# Minibinder variants against 4957_t:CDS:1, one change at a time

The target is 4957_t:CDS:1, from Glomeromycetes.

Target sequence: MNPSTTLEFMKSCAESSAACINCAQNMRDEGCAQQCRTNAALADCAEKLIALNAPQAINVAQLTIESAKHCNEICCQHQNEHCQACSQAAKNLAESLTHYQTLIKGTH

Starting minibinder: GLSDDVEVLAALFRPLDPSITTVYYLEEDGTVELPPGTYRATIIFVDEGEQTQRSLEFTVEGESPEDVEILDEEDLAALLRAQ

Here is the predicted structure of the unmutated complex.
């Protein structure tokens, strides 16, 4: 996988993590805030493992896709800007990591 | 250690300050402009013909957001060697 493609996946992880941390700091719904913190933690791990080209990245990417979809579903129910931004970044992350898994599984 | 022929291919920079949501990356011209702050960089590079990756933290100094630092691939290679 070329560096530019790797960077695109890492960027999606980093953007979702940053948006979710910001969202968790500014929202009153503790259930949503905890999901945002969970998604940020998984996205951070996925970013690092993708950069390392670690074999574990495919499994963490799957967990992160599931978390990001849940984060998107919860955050889109809140009308404020930080929740909508987190929801959109999580949706983008789930789509990006789905593409990552397709590329990695195709090279086995 | 790293060789003298380290070639930086890509880099992503994330501010450690959790209130900052901007993510920076090497542009097509091989440079990045970073406001003052502490960053976690992930750098993809070639060393002795092997593509690899390393993460590191560093600080851009300055008194105001307009005191941006412009880093290029040589600056990033130097950061990698200082590890």
């Amino acid at each position: 996988m070329n560096p530019s493609t790797t960077l695109e996946f890492m960027k999606s992880c980093a953007e979702s993590s940053a948006a979710c941390i910001n969202c968790a700091q500014n929202m009153r719904d503790e259930g949503c805030a905890q999901q945002c913190r969970t998604n940020a933690a998984l996205a951070d791990c996925a970013e690092k493992l993708i950069a390392l080209n670690a074999p574990q990245a495919i499994n963490v990417a799957q967990l992160t896709i599931e978390s990001a979809k849940h984060c998107n579903e919860i955050c889109c129910q809140h009308q404020n800007e930080h929740c909508q931004a987190c929801s959109q970044a999580a949706k983008n992350l789930a789509e990006s990591l789905t593409h990552y898994q397709t590329l990695i599984k195709g090279t086995h | 250690g790293l060789s003298d022929d380290v070639e930086v291919l890509a880099a992503l920079f994330r501010p450690l300050d959790p209130s900052i949501t901007t993510v920076y990356y090497l542009e097509e011209d091989g440079t990045v402009e970073l406001p003052p702050g502490t960053y976690r960089a992930t750098i993809i590079f070639v060393d002795e013909g092997e593509q690899t990756q390393r993460s590191l933290e560093f600080t851009v100094e300055g008194e105001s957001p307009e005191d941006v630092e412009i880093l290029d691939e040589e600056d990033l290679a130097a950061l990698l060697r200082a590890q």

The structures and the binding outcomes below all come from a model's calculations, not from measurements at the bench.

## 1. L26Y

The baseline here is the starting design. Binder L26 sits on strand 2 and has no steady contact with the target. The change swaps a greasy side chain for a larger aromatic one with a hydroxyl.

This variant is a better predicted binder, so Y26 is carried forward. The new tyrosine only grazes target L7, and so slight a contact doesn't really explain the gain.

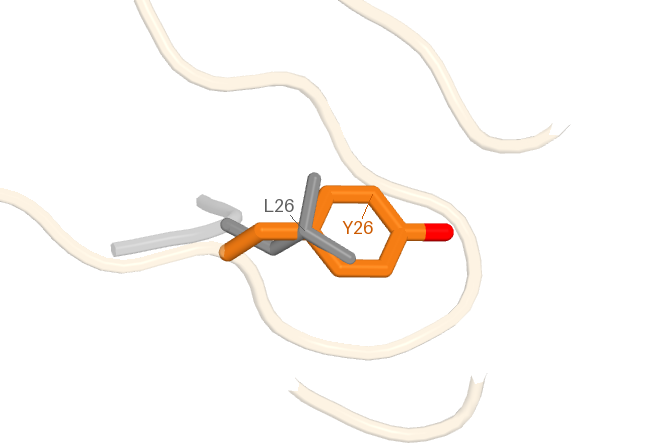
Close-up of L26Y, with the old side chain in gray and the new one in orange; target residues would be blue, but none is close enough to be drawn. In every panel, a dashed line is a polar contact in that particular model; the text follows the consensus of the predictions, so the two can differ.

## 2. T21L

Binder T21 lies in a loop, against target A18 and N22. Leucine is bulkier and has no hydroxyl.

The variant is a poorer predicted binder than the baseline, which stays as it was. L21 still meets A18 and N22, the same two residues as before. The extra bulk gains no new partner, and it may simply fit less well here.

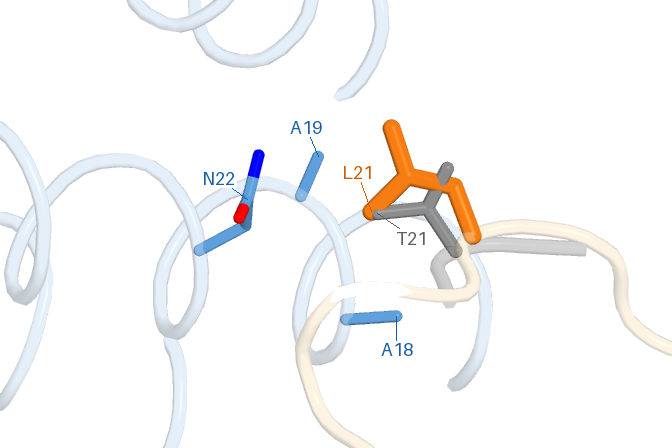
Close-up of T21L beside target residues A18, A19 and N22.

## 3. Q53E

Q53 is on strand 5 of the binder, resting against target A51 and L52. The change keeps the side chain's length but gives it a negative charge.

The predicted binding is about level with the baseline, and the change is not kept. E53 touches the same A51 and L52. Neither neighbor is charged, which probably explains why the new charge matters little.

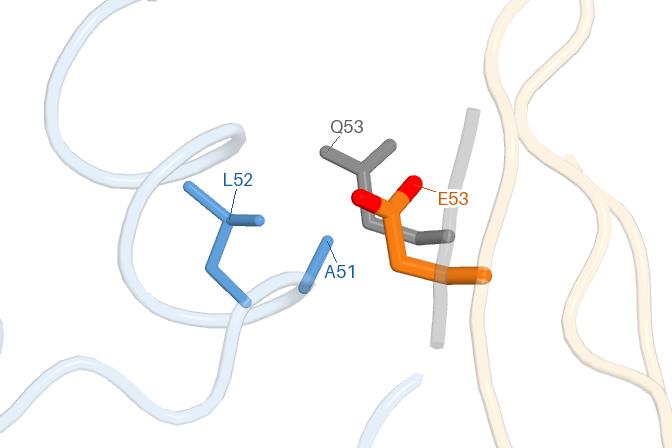
Close-up of Q53E beside target residues A51 and L52.

## 4. V23F

Binder V23, in a loop, sits against target A14 and E15. Phenylalanine puts a large flat ring where there was a small branched side chain.

It makes a poorer predicted binder, and V23 stays. F23 keeps A14 and E15 and adds A18, while binder P18 picks up target I21. However, binder L12 loses its contacts with target L7, K11 and A14. The ring is probably too big for this spot and costs its neighbors more than it gains.

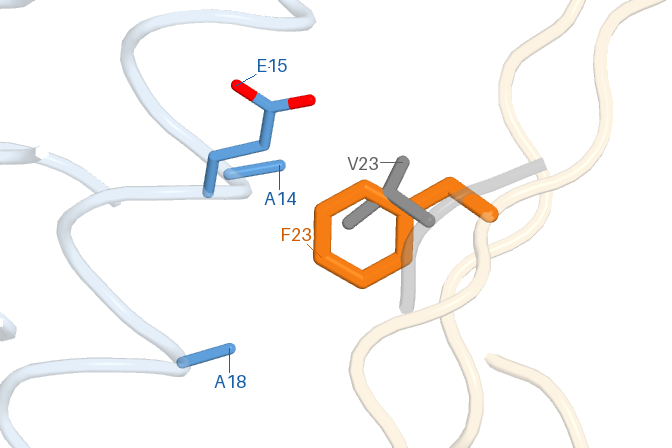
Close-up of V23F beside target residues A14, E15 and A18.

## 5. A10L

A10 is on strand 1 of the binder and touches target L7. Leucine keeps the position nonpolar but makes it much larger.

Against the baseline, this is a poorer predicted binder, so A10 remains. L10 reaches both P3 and L7 on the target, yet binder I44 loses its contact with target T6. One likely reading is that the larger side chain crowds the strands around it.

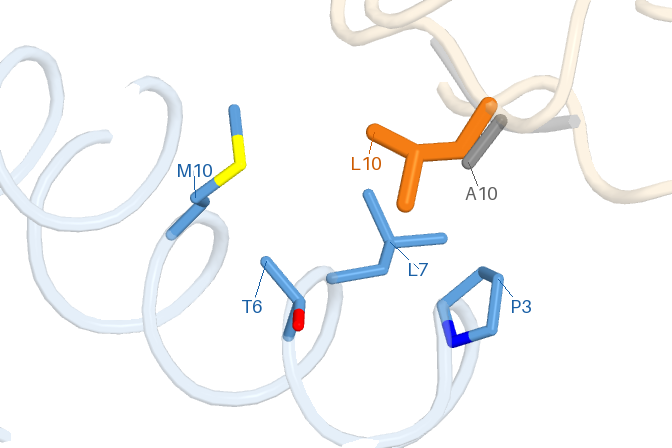
Close-up of A10L beside target residues P3, T6, L7 and M10.

## 6. R14Y

Binder R14, on strand 1, has several jobs: it hydrogen-bonds to target S17, lies against S17 and A18, and forms a salt bridge with target D44. Tyrosine can still hydrogen-bond, but it gives up the positive charge.

The variant is a much better predicted binder, and Y14 joins the baseline. It keeps the hydrogen bond to S17 and the contact with A18, and adds target A14. The backbone of binder P18 also gains a hydrogen bond to target N22, though binder T21 loses A18 and I44 loses T6. The aromatic ring may suit the small residues here well enough to make up for the lost salt bridge.

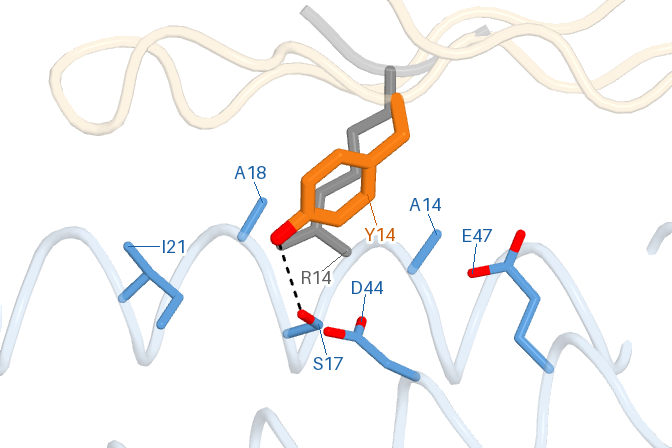
Close-up of R14Y beside target residues A14, S17, A18, I21, D44 and E47.

## 7. L9M/Y14R/I44A/Q53E

Four changes arrive together, and one restores the original arginine at position 14. In the baseline, binder L9 (strand 1) sits on target P3. Y14 touches A14, S17 and A18 and hydrogen-bonds to S17. I44 (strand 4) only skims T6 and M10, and Q53 rests on A51 and L52.

Together they give a better predicted binder, and all four are carried forward. M9 stays on P3, and E53 stays on A51 and L52. R14 regains its salt bridge with target D44 while keeping the hydrogen bond to S17, and the smaller A44 now meets target M10 and A51. Elsewhere, binder T21 regains A18, E28 reaches P3 and T42 hydrogen-bonds to E47, while L12 loses A14 and E27 loses a hydrogen bond to S4.

No single change can take the credit. Still, this design differs from the Q53E variant in section 3 only by L9M/I44A, so that pair, taken together, appears to matter.

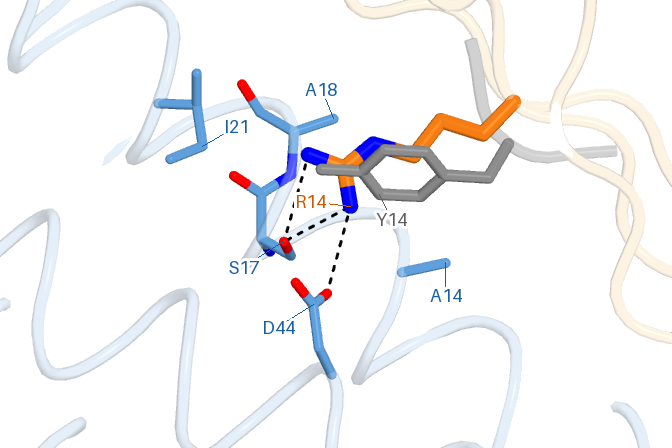
Close-up of Y14R, one of the four changes in L9M/Y14R/I44A/Q53E, beside target residues A14, S17, A18, I21 and D44.

## 8. M9R

M9, on strand 1 of the binder, lies against target P3. Arginine is long as well, but it carries a positive charge.

The result is a poorer predicted binder, and M9 stays. R9 holds on to P3 and its side chain gains a hydrogen bond to the backbone of target M1. That bond probably doesn't repay the cost of putting a charge where a greasy side chain had been.

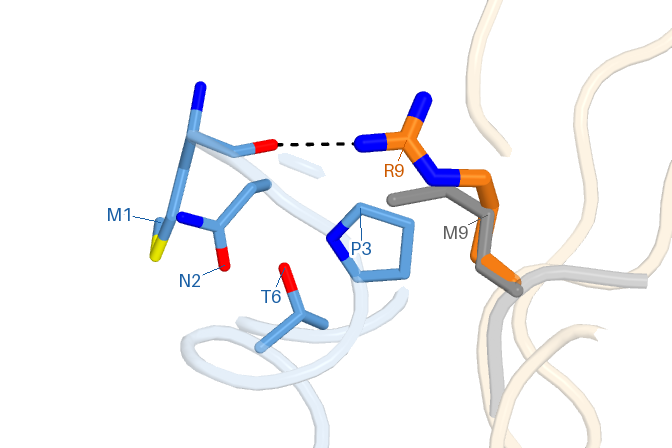
Close-up of M9R beside target residues M1, N2, P3 and T6.

## 9. T21V

The loop residue T21 again touches target A18 and N22. Valine has nearly the same shape as threonine, with a methyl group in place of the hydroxyl.

There is no real difference from the baseline in predicted binding, and T21 is retained. V21 meets the same A18 and N22. Because the two side chains are so close in size, the contact survives, and the hydroxyl seems to add little.

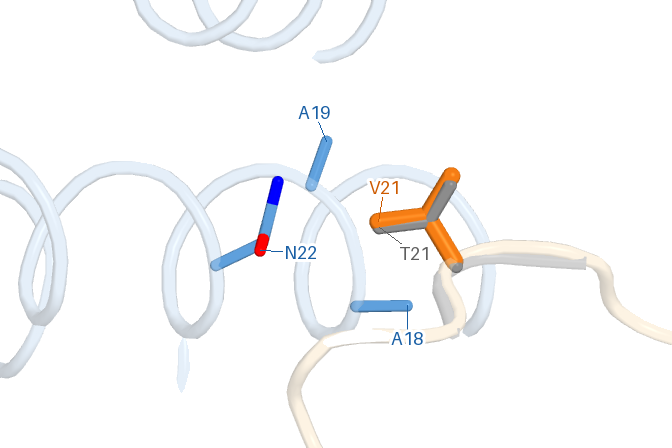
Close-up of T21V beside target residues A18, A19 and N22.

## 10. A10M/Y25M/E27S/A44I

This variant changes four binder positions. A10 touches target L7. Y25, on strand 2, lies against L7, K11 and E15 and hydrogen-bonds to E15. E27, in a loop, rests on L7, and A44 meets M10 and A51.

The combination is a much poorer predicted binder, and none of it is kept. M10 on the binder reaches P3, T6 and L7, and I44 holds M10 and A51 of the target. M25 keeps L7 and K11 but loses E15 entirely, and S27 hardly reaches L7. Binder L12 gains A14, while M9 loses P3, R14 loses A18 and T21 loses N22. Methionine cannot replace tyrosine's hydrogen bond, which may be part of the drop, but the four effects can't be separated.

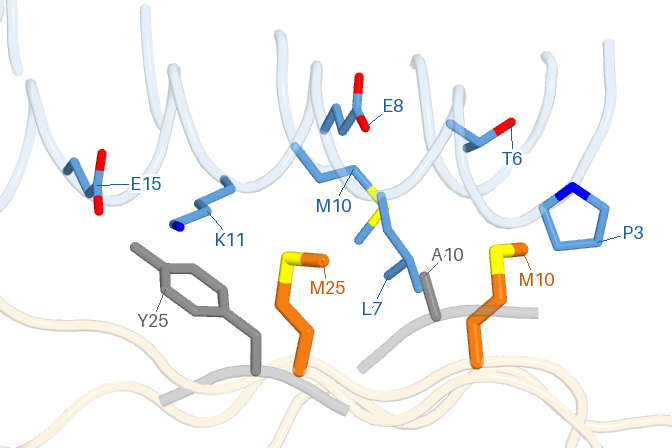
Close-up of Y25M and A10M from A10M/Y25M/E27S/A44I, beside target residues P3, T6, L7, E8, M10, K11 and E15.

## 11. V23F

This is the change from section 4, now tried on the newer baseline. V23 still sits against target A14 and E15.

Again it is a poorer predicted binder, and V23 stays. F23 covers A14, E15 and A18, and binder L12 gains A14. In exchange, R14 loses its packing against S17, P18 loses Q25 and T21 loses N22. As before, the ring looks too large for its surroundings.

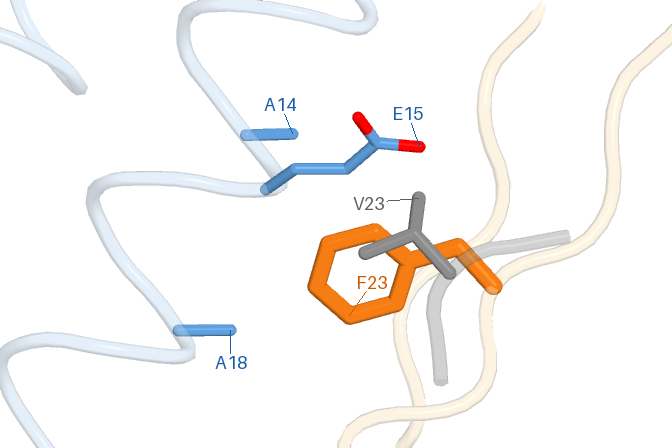
Close-up of V23F on the newer baseline, beside target residues A14, E15 and A18.

## 12. V23R

The same valine, in contact with target A14 and E15, is now replaced by arginine. On paper, a positive charge near E15 looks appealing.

The variant turns out to be a much poorer predicted binder, so the baseline holds. R23 touches only A14, and no salt bridge with E15 appears. Binder L12 gains A14 but loses K11, and R14 loses both its hydrogen bond and its packing with S17. The likely problem is a charged side chain that gives up a nonpolar contact without finding a partner.

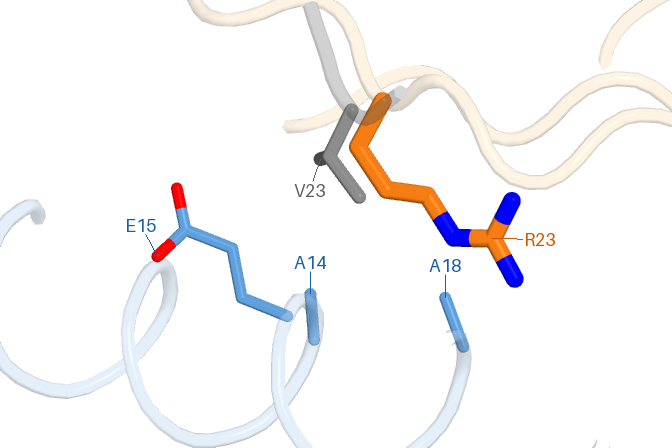
Close-up of V23R beside target residues A14, E15 and A18.

## 13. E28L

Binder E28 is a loop residue resting against target P3. Leucine removes its negative charge and makes it greasy.

That gives a poorer predicted binder, and E28 stays. L28 still touches P3, so the contact at this position doesn't account for the result. The losses are elsewhere: R14 no longer packs against S17 and A18, and T42 no longer packs against E47.

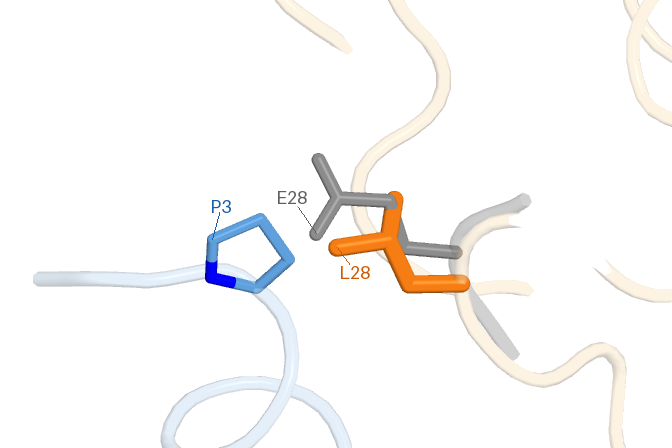
Close-up of E28L beside target residue P3.

## 14. T42S

T42, on strand 4 of the binder, both hydrogen-bonds to target E47 and lies against it. Serine keeps the hydroxyl and drops a methyl group.

Predicted binding is essentially unchanged, and T42 is kept. S42 retains the hydrogen bond to E47 but not the packing. The hydroxyl probably matters more here than the methyl.

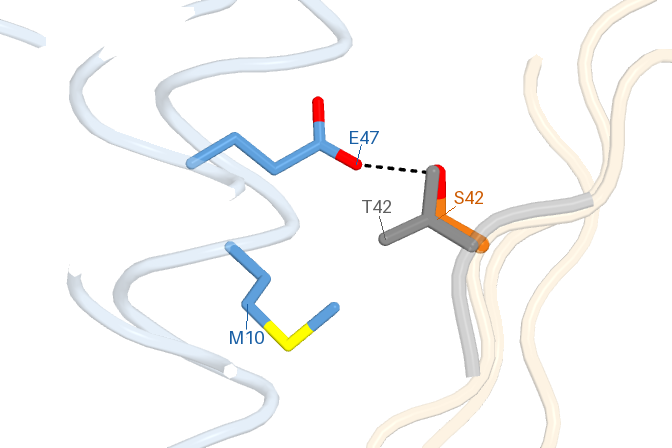
Close-up of T42S beside target residues M10 and E47.

## 15. Y26M

This change revisits position 26 on strand 2, where Y26 just reaches target L7. Methionine is flexible and nonpolar, with no ring or hydroxyl.

The variant is on a par with the baseline as a predicted binder, and Y26 remains. M26 makes the same faint contact with L7. Around it, binder L12 trades K11 for A14, Y25 gains a hydrogen bond to K11 and E28 loses P3. With so little contact before or after, a neutral result is unsurprising.

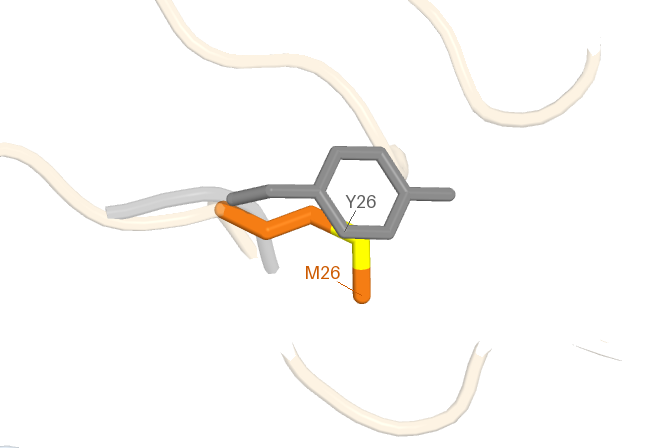
Close-up of Y26M, with no target residue close enough to be drawn.

## 16. G1N/M9L/E53Q/E73M

Two of these four binder positions, G1 in a loop and E73 in the helix, have no steady target contact. M9 sits on P3, and E53 lies against A51 and L52.

The combination is a much poorer predicted binder, and the baseline is unchanged. N1 and M73 still touch nothing steadily. L9 loses P3 and just brushes target S4, while the side chain of Q53 hydrogen-bonds to the backbone of A51. Binder E28 also loses P3, and T42 loses its packing on E47. The lost P3 contacts may contribute, but no one change can be blamed.

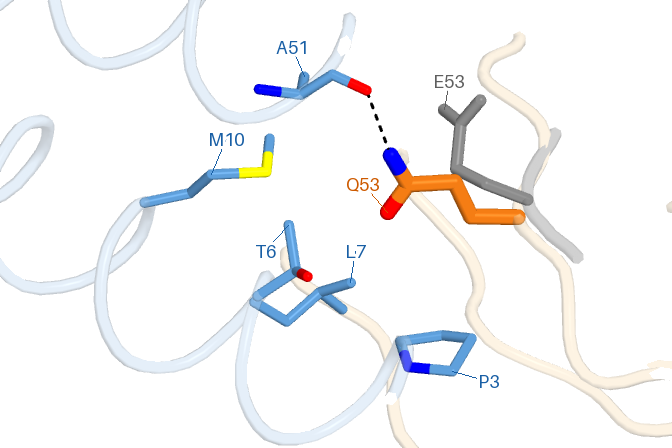
Close-up of E53Q from G1N/M9L/E53Q/E73M, with the old binder laid onto the new pose, beside target residues P3, T6, L7, M10 and A51.

## 17. V23A

Here V23, against target A14 and E15, is trimmed to alanine, which stays nonpolar but is much smaller.

This is a much poorer predicted binder, and V23 stays. A23 has no steady contact with the target. Binder R14 also loses its packing on S17 and A18, and T42 loses its packing on E47. Alanine is probably too short to fill the space that valine occupies.

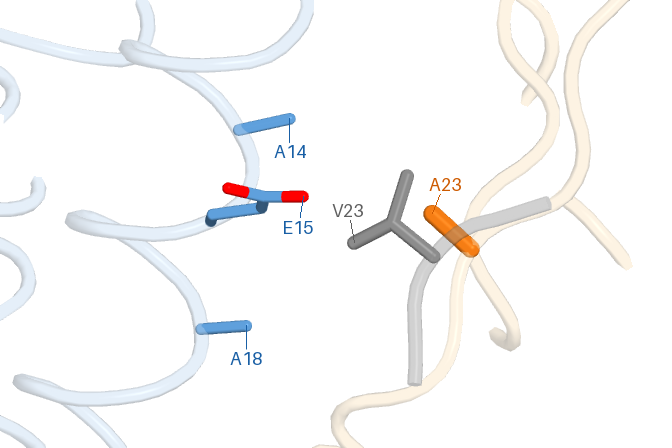
Close-up of V23A beside target residues A14, E15 and A18.

## 18. Q51L

Q51 is on strand 5 of the binder. Its side chain hydrogen-bonds to the backbone of target I50 and A51, and it also lies against N53. Leucine is similar in size but cannot make those hydrogen bonds.

The variant is a much poorer predicted binder, and Q51 is retained. L51 only lightly meets A51, L52 and N53. Binder E28 loses P3, and A44 loses both M10 and A51. Losing the hydrogen bonds to the target's backbone is the likeliest cause.

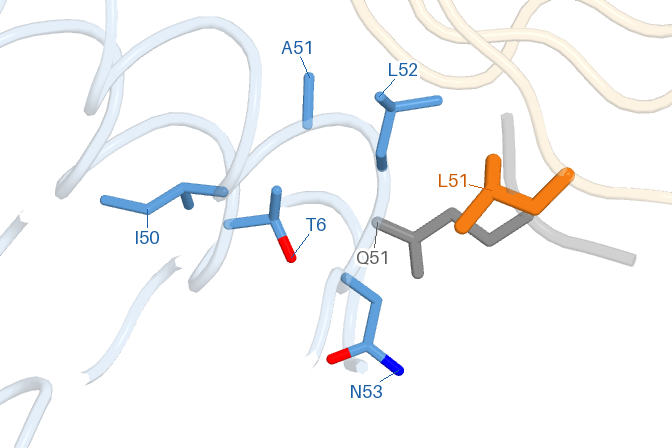
Close-up of Q51L beside target residues T6, I50, A51, L52 and N53.

## The best design

The best design overall is the one from section 7. It differs from the start by L9M/L26Y/I44A/Q53E and is a much better predicted binder than the starting design.

Final minibinder: GLSDDVEVMAALFRPLDPSITTVYYYEEDGTVELPPGTYRATIAFVDEGEQTERSLEFTVEGESPEDVEILDEEDLAALLRAQ

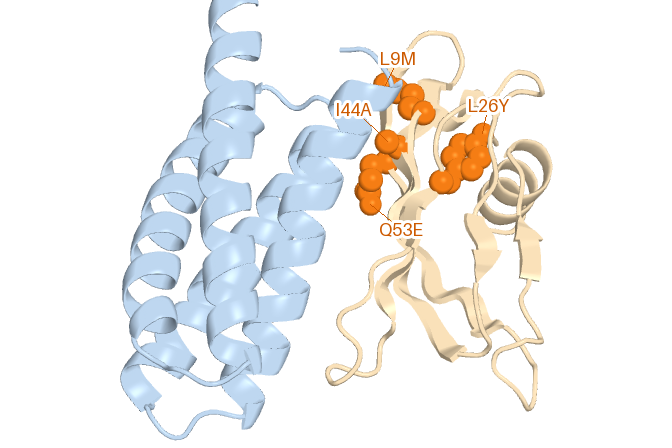
The whole final complex, with the target in pale blue, the binder in pale orange and the side chains that differ from the start shown as orange spheres.

## What this target wants from a binder

The predictions favor a medium-sized, nonpolar side chain at binder position 23, against target A14 and E15. Valine does better there than phenylalanine, alanine or arginine, so avoid going larger, smaller or charged.

At position 51, they favor a side chain that can hydrogen-bond to the target's backbone at I50 and A51. Glutamine does this and leucine cannot. At position 42, a small hydroxyl side chain facing E47 is enough, whether threonine or serine.

Position 14 should hydrogen-bond to target S17. Tyrosine beat arginine in one background, yet arginine, which also pairs with D44, returned in the best design alongside other changes, so the choice seems to depend on context.

Near target P3, methionine at position 9 is favored over arginine. Its advantage over leucine is less certain, because those changes came in groups. Keeping glutamate at 28 is also favored over leucine. Alanine at 10 is preferred to leucine, and alanine at 44 looks useful, though it was never tested alone.

Position 21 takes threonine or valine but not the bulkier leucine. Position 26 accepts tyrosine or methionine, both with little contact, and position 53 tolerated glutamine or glutamate when tested singly. Y25, which meets L7, K11 and E15, is worth keeping, although its replacement was tested only in a group.